# Fitting a helical minibinder to an LPP20-like domain

The chemical problem at this site is to cover exposed nonpolar side chains that lie among arginines and lysine, whose positive charges need water or a polar partner. The target is a lipoprotein LPP20-like domain-containing protein from Betaproteobacteria, and the binder is a 68-residue minibinder.

Target sequence: MRIKRTLVLLVALLACSGTSYAEEGLVSVAGYGAPPQIEGLSGAQRRLMSMRASKLDAYRALAEMVQGFRLAGNSTVAALAVQNDSFRIYVDAYLRGARVVSMNALPEGAYETVLELDMSKLVSESSNQNNFAMRGR

Starting binder: DFDFDEALEEFTEIEVAYMKGISLEEAKKRLKSFVEKIEKEDPEAAIYAKIFKAVGEEFFDDYEELNS

Predicted starting complex, target first:
Amino acid sequence: MRIKRTLVLLVALLACSGTSYAEEGLVSVAGYGAPPQIEGLSGAQRRLMSMRASKLDAYRALAEMVQGFRLAGNSTVAALAVQNDSFRIYVDAYLRGARVVSMNALPEGAYETVLELDMSKLVSESSNQNNFAMRGR
Amino acid sequence: DFDFDEALEEFTEIEVAYMKGISLEEAKKRLKSFVEKIEKEDPEAAIYAKIFKAVGEEFFDDYEELNS
């Protein structure tokens, strides 16, 4: 697939872009997408696909970061989500509701999407679910 | 292990098929089938399936708006 080659090249060029971590409960991540190397697409179609690719990459990066986020008691979000279906469902819906901070055009028709998520709400929900599960044991 | 890049390739084929002229109804059907396959075969990948579903539906809406 030509899209994968284009994405790899652009990711390598933009690898210096920082990732975020939660300091005050807010987390932001960036994702990157390149236009597809598909003939016959208009400039607008290529731009739409580039924007969509950057958004998917940002959601992937956010999901990876959130799943690895450490909660009180040394558990990660991922570990709690395996143990608690209600929490896993909440995490899935919450990630999809992340706020789009920006979508920026980059050189060669690529795009950057920045997402923001307030981890304090996820931390609060993890405590509620964890407390319920602990009491039920 | 779930392969996000491989899933992205399948997802992109649906988008391209839609832009090349399959109906919106057929595109939504293919997206639904794609999402259901991921969720059924790999429960741990359900979060990514839901992301593809949401972004795919957005793509269809954005493309319709582009052509209006």
């Amino acid at each position: 697939m030509r899209i994968k080659r284009t994405l790899v090249l652009l990711v390598a060029l933009l690898a210096c872009s920082g990732t975020s971590y939660a300091e005050e409960g807010l987390v932001s991540v960036a994702g990157y997408g390149a236009p597809p190397q598909i003939e016959g697409l208009s400039g607008a179609q290529r731009r739409l696909m580039s924007m969509r690719a950057s958004k998917l990459d940002a959601y992937r990066a956010l999901a990876e970061m959130v799943q690895g986020f450490r909660l009180a008691g040394n558990s990660t979000v991922a570990a709690l989500a395996v143990q608690n279906d209600s929490f896993r469902i909440y995490v899935d819906a919450y990630l999809r509701g992340a706020r789009v901070v920006s979508m920026n055009a980059l050189p060669e028709g690529a795009y950057e999407t920045v997402l923001e998520l307030d981890m304090s709400k996820l931390v609060s929900e993890s405590s509620n679910q964890n407390n319920f599960a602990m009491r039920g044991r | 292990d779930f392969d996000f890049d491989e899933a992205l390739e399948e997802f992109t084929e649906i988008e391209v098929a839609y832009m090349k002229g399959i109906s919106l109804e057929e595109a939504k059907k293919r997206l639904k089938s794609f999402v259901e396959k991921i969720e059924k075969e790999d429960p741990e990948a359900a979060i990514y399936a839901k992301i593809f579903k949401a972004v795919g539906e957005e793509f269809f809406d954005d493309y319709e708006e582009l052509n209006s």

At the start, binder helices 1 and 3 lie against a mostly helical surface that includes target Leu48, Met49, Arg52, Lys55, Leu56, Tyr59 and Arg60. All structures and binding outcomes here are computed predictions, untested by experiment. Each candidate adds substitutions to the best design so far, called the reference.

## 1. E15R/F59H

Binder Glu15, on helix 1, grazes target Met49 and Arg52, while binder Phe59, on helix 3, rests against both and target Leu48. Predicted affinity is far lower, so the starting design remains the reference. Arg15 meets the methionine and His59 keeps the old ring's neighbours. A more polar ring in a nonpolar patch, or added positive charge near the target arginine, could be responsible.

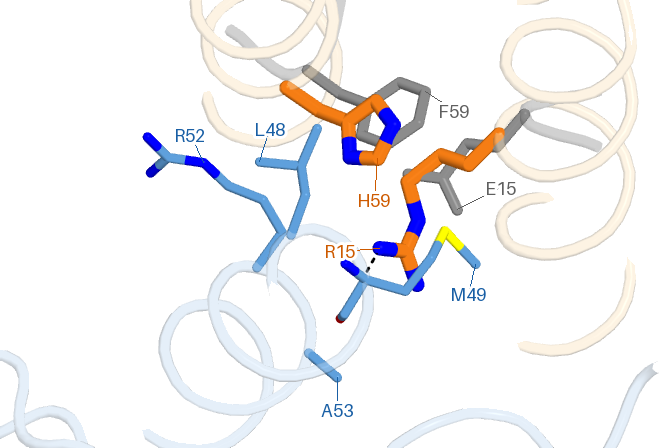
E15R and F59H beside target Leu48, Met49 and Arg52, with old side chains gray, new ones orange and target residues blue. In every panel, a dashed line is a polar contact in that particular model; the text goes by what most predictions agree on, which may be fewer bonds.

## 2. L8V/F11E

On helix 1, Leu8 brushes target Leu56 and Phe11 lies against it. Predicted affinity is about the same, and the reference stays. Val8 now contacts that leucine while Glu11 hardly reaches it, so one position may compensate for the other.

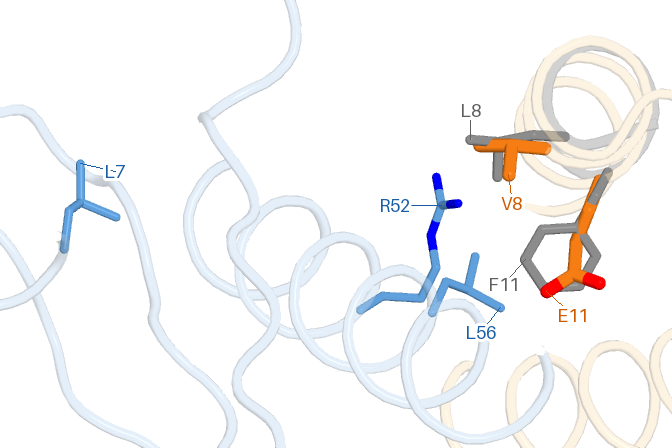
L8V and F11E near target Arg52 and Leu56.

## 3. E15D/I51V

Binder Glu15 lightly touches target Met49 and Arg52, and Ile51 on helix 3 sits against target Tyr59. Shortening both is expected to hurt badly, and the pair is dropped. Asp15 forms a salt bridge with the arginine and Val51 still reaches the tyrosine, but binder Met19, Asp62 and Tyr63 each lose a contact. Looser packing may outweigh the new charge pair.

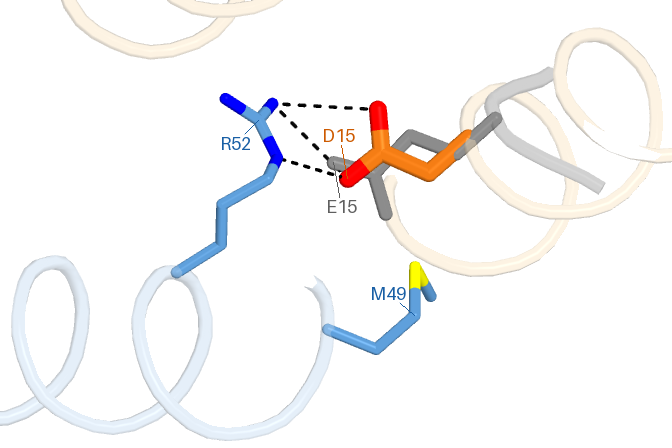
E15D with target Met49 and Arg52.

## 4. L8E/A54I

Binder Leu8 only skims target Leu56, and Ala54 on helix 3 has no lasting partner. Predicted affinity is higher, making this candidate the reference. Glu8 lies against the leucine and forms a salt bridge with target Arg52, while Ile54 reaches target Tyr59 and Arg96. Charge pairing and a larger nonpolar side chain filling unused space are both plausible contributors.

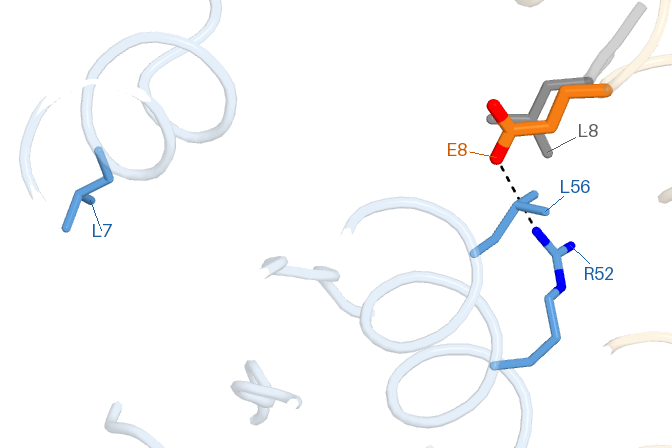
L8E beside target Arg52 and Leu56.

## 5. E8D/L66E

Binder Glu8 pairs with target Arg52 and touches target Leu56; Leu66, late in helix 3, contacts target Ala44. The candidate is level by the score and is not adopted. Asp8 keeps the salt bridge without the leucine contact, and Glu66 moves to target Leu48. Neither of these original packing contacts appears essential.

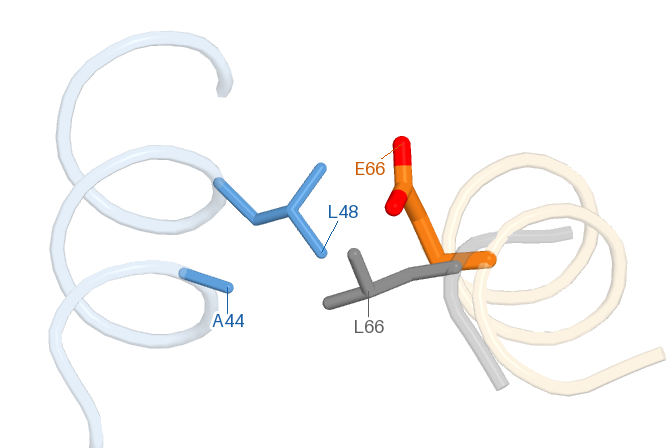
L66E near target Ala44 and Leu48.

## 6. K50I/K53A

Lys50 and Lys53 on helix 3 both hold positive charge near target Arg96, and the former also leans on target Asp92. Replacing them is expected to help, and both substitutions enter the reference. Ile50 keeps the aspartate contact, Ala53 scarcely meets the arginine, and binder Tyr48 gains contacts with target Ala63 and Gln67. Relief of charge repulsion is a likely reason, though the share of each substitution is unknown.

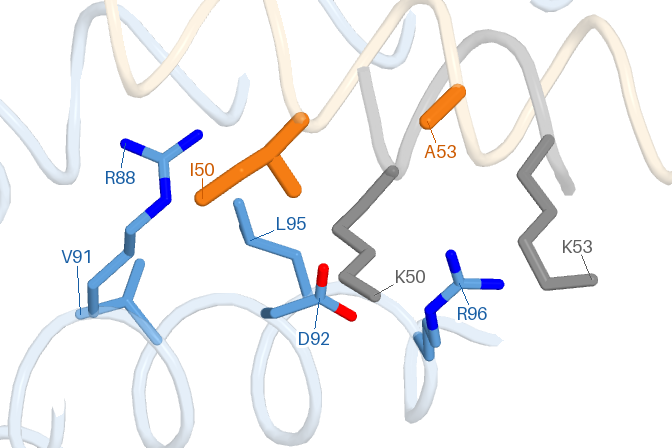
K50I and K53A facing target Arg88, Asp92, Leu95 and Arg96.

## 7. E15Q/I47S

Binder Glu15 now contacts target Met49 and forms a salt bridge with target Arg52. Ile47, on helix 3, nestles among target Ala63, Gln67 and Val91. The candidate is far inferior by the score and is discarded. It cannot be placed reliably on the target, so its contacts are unknown. A small, polar serine would plausibly leave the isoleucine's largely nonpolar niche unfilled.

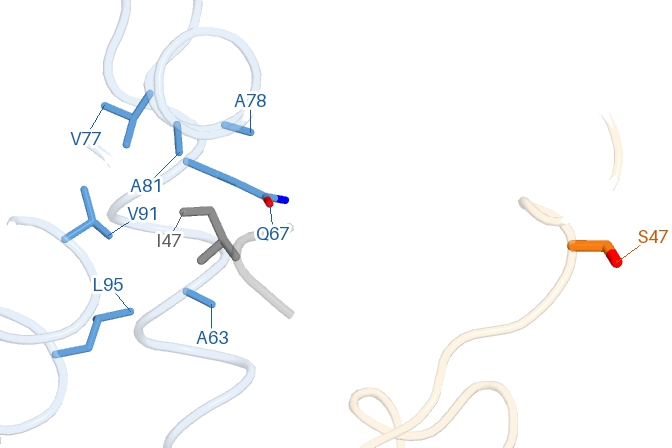
I47S laid onto the reference pose, near target Ala63, Gln67 and Val91.

## 8. I51L/E57Y/E58R

Along helix 3, Ile51 touches target Tyr59 and Ala63, while Glu57 and Glu58 form salt bridges with target Arg96 and Lys55, respectively. Predicted affinity is much lower, leaving the reference in place. Leu51 keeps the same neighbours, but Tyr57 finds no stable partner and Arg58 puts positive charge beside the lysine. Lost charge complementarity is the simplest reading, although leucine's different shape may also matter.

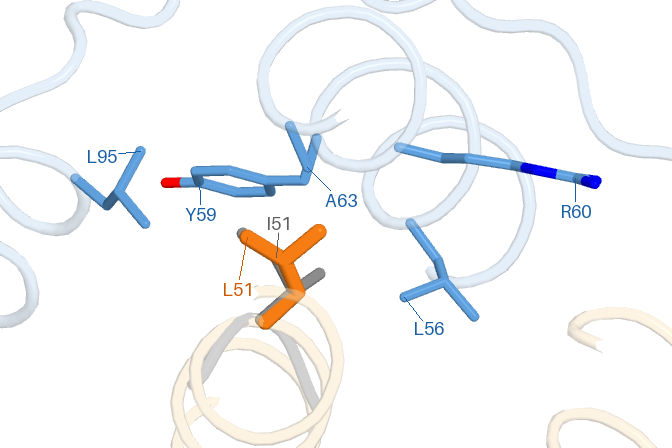
I51L among target Leu56, Tyr59, Arg60 and Ala63.

## 9. F52M/I54L

In the middle of helix 3, Phe52 covers target Leu56 and Ile54 meets target Tyr59, Leu95 and Arg96. Predicted affinity hardly moves, and neither substitution is kept. Met52 preserves its contact, and Leu54 retains the tyrosine and arginine. Both positions seem to accept another sizeable nonpolar side chain.

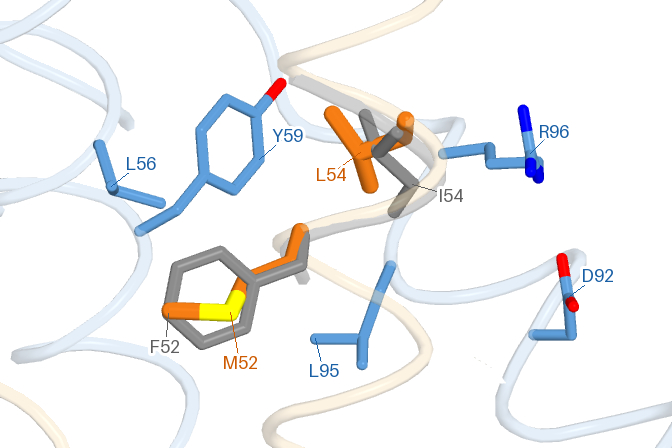
F52M and I54L with target Leu56, Tyr59, Leu95 and Arg96.

## 10. D1E/E15Q

Binder Asp1, in the terminal loop, makes no regular contact; Glu15 touches target Met49 and pairs with target Arg52. The result is about even by the score, so the reference holds. Glu1 stays free, and Gln15 keeps the packing with a hydrogen bond in place of the salt bridge. Since glutamine is tolerated here, I47S is the likelier cause of the loss in candidate 7.

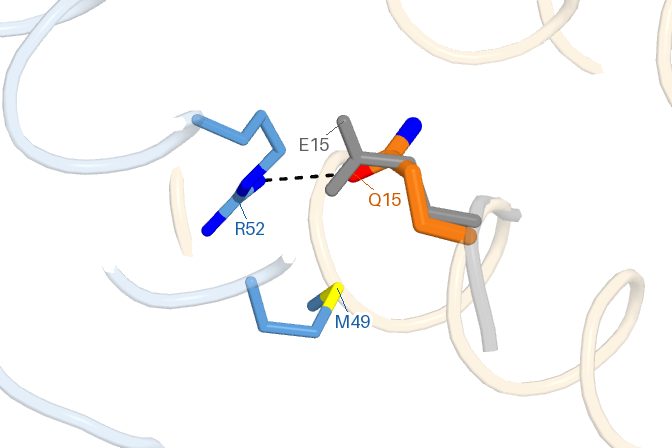
E15Q next to target Met49 and Arg52.

## 11. F4R/A53Y/D62T

Phe4, early in helix 1, lies on target Leu56 and Arg60. On helix 3, Ala53 grazes target Arg96 and Asp62 pairs with target Lys55. These substitutions are expected to hurt greatly and are set aside. Arg4 leaves the leucine and places like charge by target Arg60, which loses its salt bridge to binder Asp5. Thr62 gives up the lysine, and Tyr53 adds little. Poorer electrostatics at both ends of the interface probably contribute.

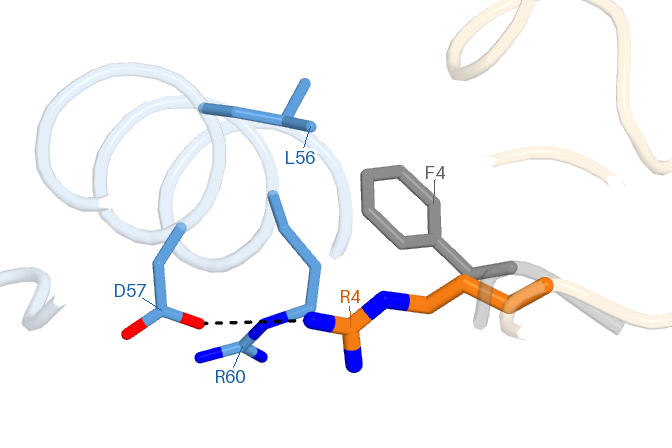
F4R near target Leu56, Asp57 and Arg60.

## 12. V55W/E58R

Binder Val55 sits centrally among target Arg52, Leu56 and Tyr59, with binder Glu58 bridging to target Lys55. Far lower predicted affinity rules this pair out. Trp55 adds contact with the lysine, and Arg58 hydrogen-bonds to the tyrosine and the backbone of target Arg96, but binder Ile54 loses the tyrosine. Crowding by the indole and the missing salt bridge may cost more than the new contacts return.

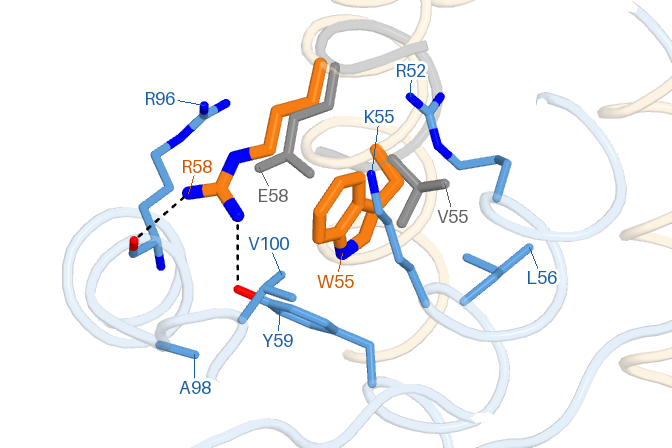
V55W and E58R with target Arg52, Lys55, Leu56, Tyr59 and Arg96.

## 13. F4E/A49Q/V55Y

Binder Phe4 covers target Leu56 and Arg60, Ala49 on helix 3 has no persistent contact, and Val55 meets target Arg52, Leu56 and Tyr59. By the score the candidate is greatly inferior, and the reference stands. No dependable binding arrangement emerges, so contacts cannot explain the result. As in candidate 12, a large ring at position 55 may not fit, though losing Phe4 could also matter.

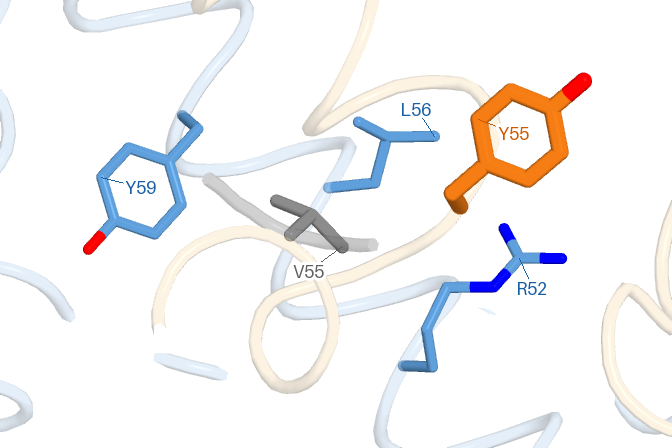
V55Y laid onto the reference pose, among target Arg52, Leu56 and Tyr59.

## 14. F11L/E15N/A46V

On helix 1, Phe11 touches target Arg52 and Leu56, and Glu15 contacts target Met49 while pairing with that arginine. Ala46, early in helix 3, just reaches target Arg88. This candidate is superior by the score and becomes the reference. Val46 fits against target Ala78, Ala81, Val82 and Arg88. Leu11 stays on target Arg52, Asn15 hydrogen-bonds to it, and binder Thr12 gains the methionine. Covering a further nonpolar patch with valine is an appealing explanation, but its effect is not isolated.

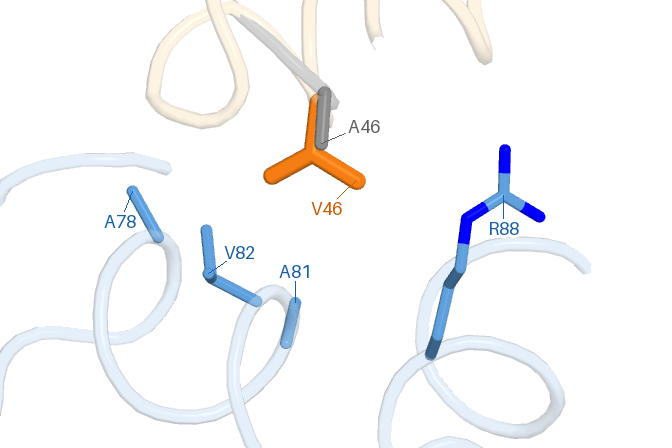
A46V facing target Ala78, Ala81, Val82 and Arg88.

## 15. E39I/I47L/E58D

Binder Glu39, on helix 2, pairs with target Arg88, and Glu58 with target Lys55. Binder Ile47 contacts target Ala63, Gln67 and Ala78. Predicted affinity is essentially unchanged, and nothing is carried forward. Ile39 loses its partner, Leu47 trades target Ala78 for target Val66, Val77 and Val91, and Asp58 preserves its salt bridge. Either the helix 2 charge pair is dispensable or the new packing offsets its loss.

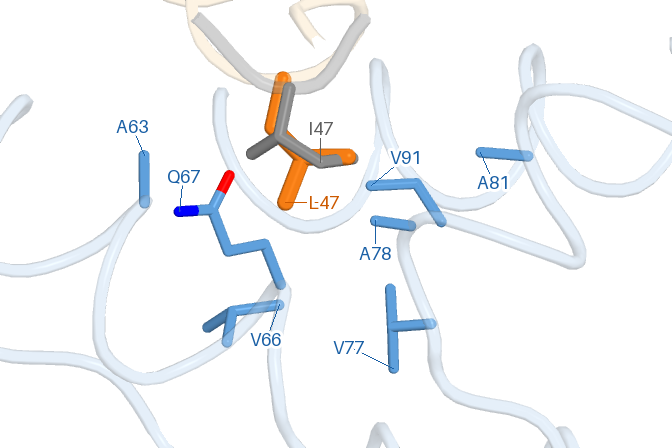
I47L among target Ala63, Val66, Gln67, Val77 and Val91.

## 16. I51D/D62Q/L66I

On helix 3, Ile51 rests on target Tyr59, Arg60 and Ala63, Asp62 pairs with target Lys55, and Leu66 meets target Ala44. The combination is expected to hurt severely and is rejected. The binder shifts, leaving Asp51 near the like-charged target Asp92, while Gln62 and Ile66 merely brush target Leu48. Charge in a nonpolar seat probably disturbs the fit, and the lost salt bridge may add to the cost.

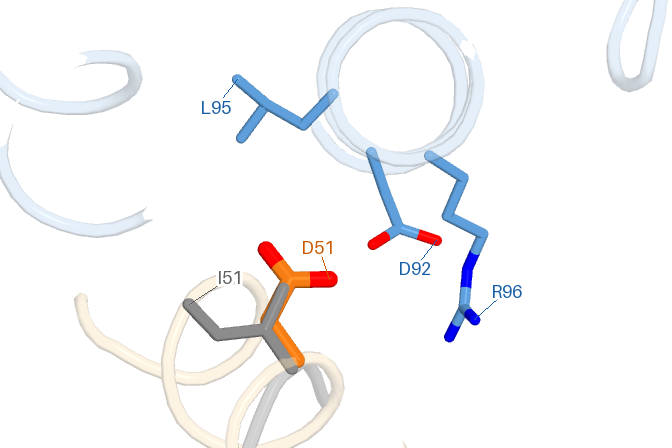
I51D near target Asp92, Leu95 and Arg96, with the old binder laid onto the new pose.

## 17. N15E/V46I

Binder Asn15 touches target Met49 and hydrogen-bonds to target Arg52; Val46 covers target Ala78, Ala81, Val82 and Arg88. Predicted affinity is comparable, so the reference is retained. Glu15 restores the salt bridge, and Ile46 keeps the patch apart from target Ala78. This suggests that asparagine is not essential to the gain in candidate 14.

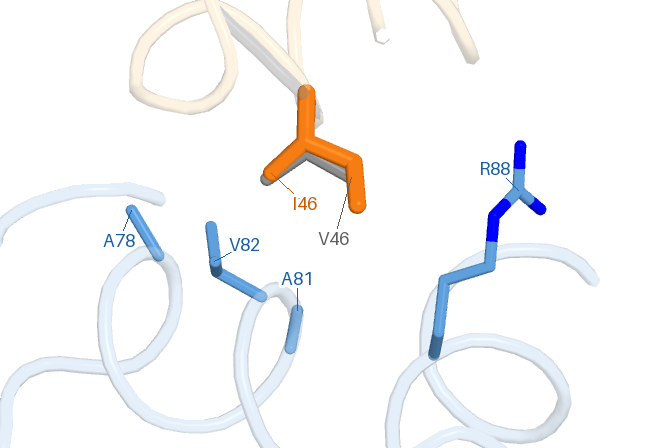
V46I beside target Ala78, Ala81, Val82 and Arg88.

## 18. F4A/T12L

On helix 1, Phe4 lies over target Leu56 and Arg60, while Thr12 contacts target Met49 and hydrogen-bonds to target Arg52. Predicted affinity is lower, and the pair is not kept. Ala4 has almost no contact. Leu12 meets target Pro36 and Arg52, but that arginine loses the hydrogen bond and its contacts with binder Glu8 and Leu11. Both the missing ring and the disrupted polar network are plausible causes.

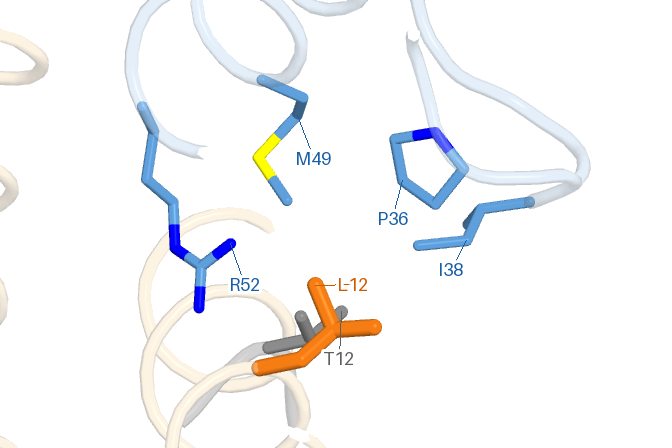
T12L with target Pro36, Ile38, Met49 and Arg52.

## 19. F4Y/K20R/E57D

Binder Phe4 contacts target Leu56 and Arg60, Lys20 on helix 1 skims target Glu39 and Leu41, and binder Glu57 pairs with target Arg96. The substitutions are expected to make little difference, and the reference stays. Tyr4 and Asp57 preserve the old interactions, probably because each keeps the relevant chemistry. Arg20 adds a hydrogen bond to the backbone of target Glu39 without evident benefit.

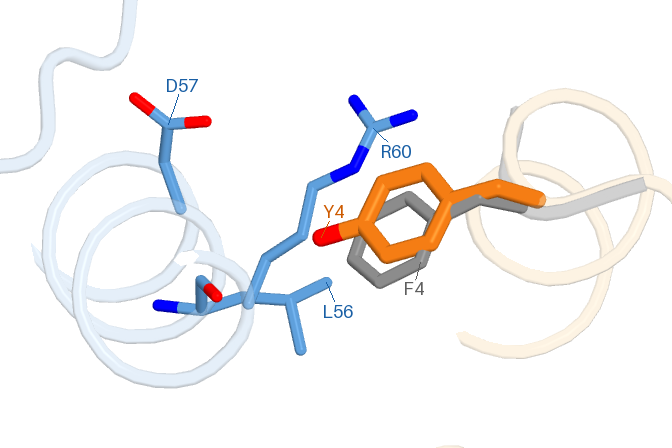
F4Y beside target Leu56, Asp57 and Arg60.

## The resulting design and what the target favors

Candidate 14 is the best overall, carrying L8E/F11L/E15N/A46V/K50I/K53A/A54I. Its predicted affinity is far higher than that of the starting design, and its interface is modelled with confidence.

Final binder: DFDFDEAEEELTEINVAYMKGISLEEAKKRLKSFVEKIEKEDPEAVIYAIIFAIVGEEFFDDYEELNS

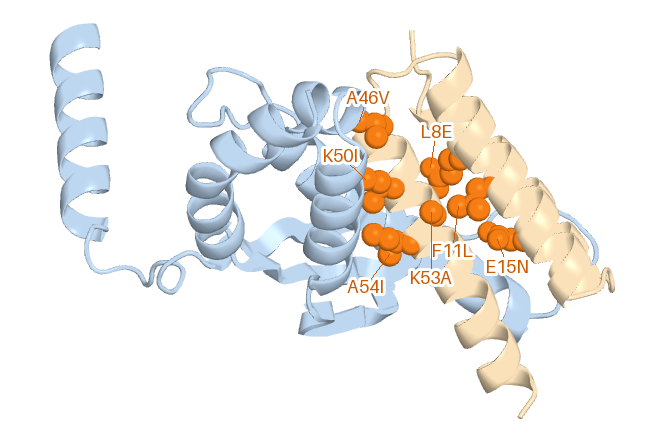
The final complex, with the target pale blue, the binder pale orange and side chains that differ from the start as orange spheres.

The predictions favor a nonpolar stripe along binder helix 3. Branched aliphatic side chains at positions 46, 47, 50, 51, 54 and 55 cover the surface from target Val82 through Tyr59 to Leu56, and binder Phe59 extends the stripe to target Leu48 and Met49. Positions 46, 47, 52 and 54 tolerate similar nonpolar replacements. Binder Ile51 and Val55 are best left alone, since every candidate altering either fares much worse, although always alongside other substitutions.

Around this stripe, the predictions favor acidic residues at binder positions 57, 58 and 62, facing target Arg96 and Lys55, with uncharged residues at 50 and 53. On helix 1 they favor an aromatic ring at position 4, over target Leu56 and Arg60, and acidic or hydrogen-bonding side chains at 8, 12 and 15 around target Arg52. Glutamate, glutamine and asparagine all serve at 15.

The changes expected to hurt are positive charge beside the target's arginines and lysine, polar residues at binder positions 47 or 51, and a bulky ring at 55.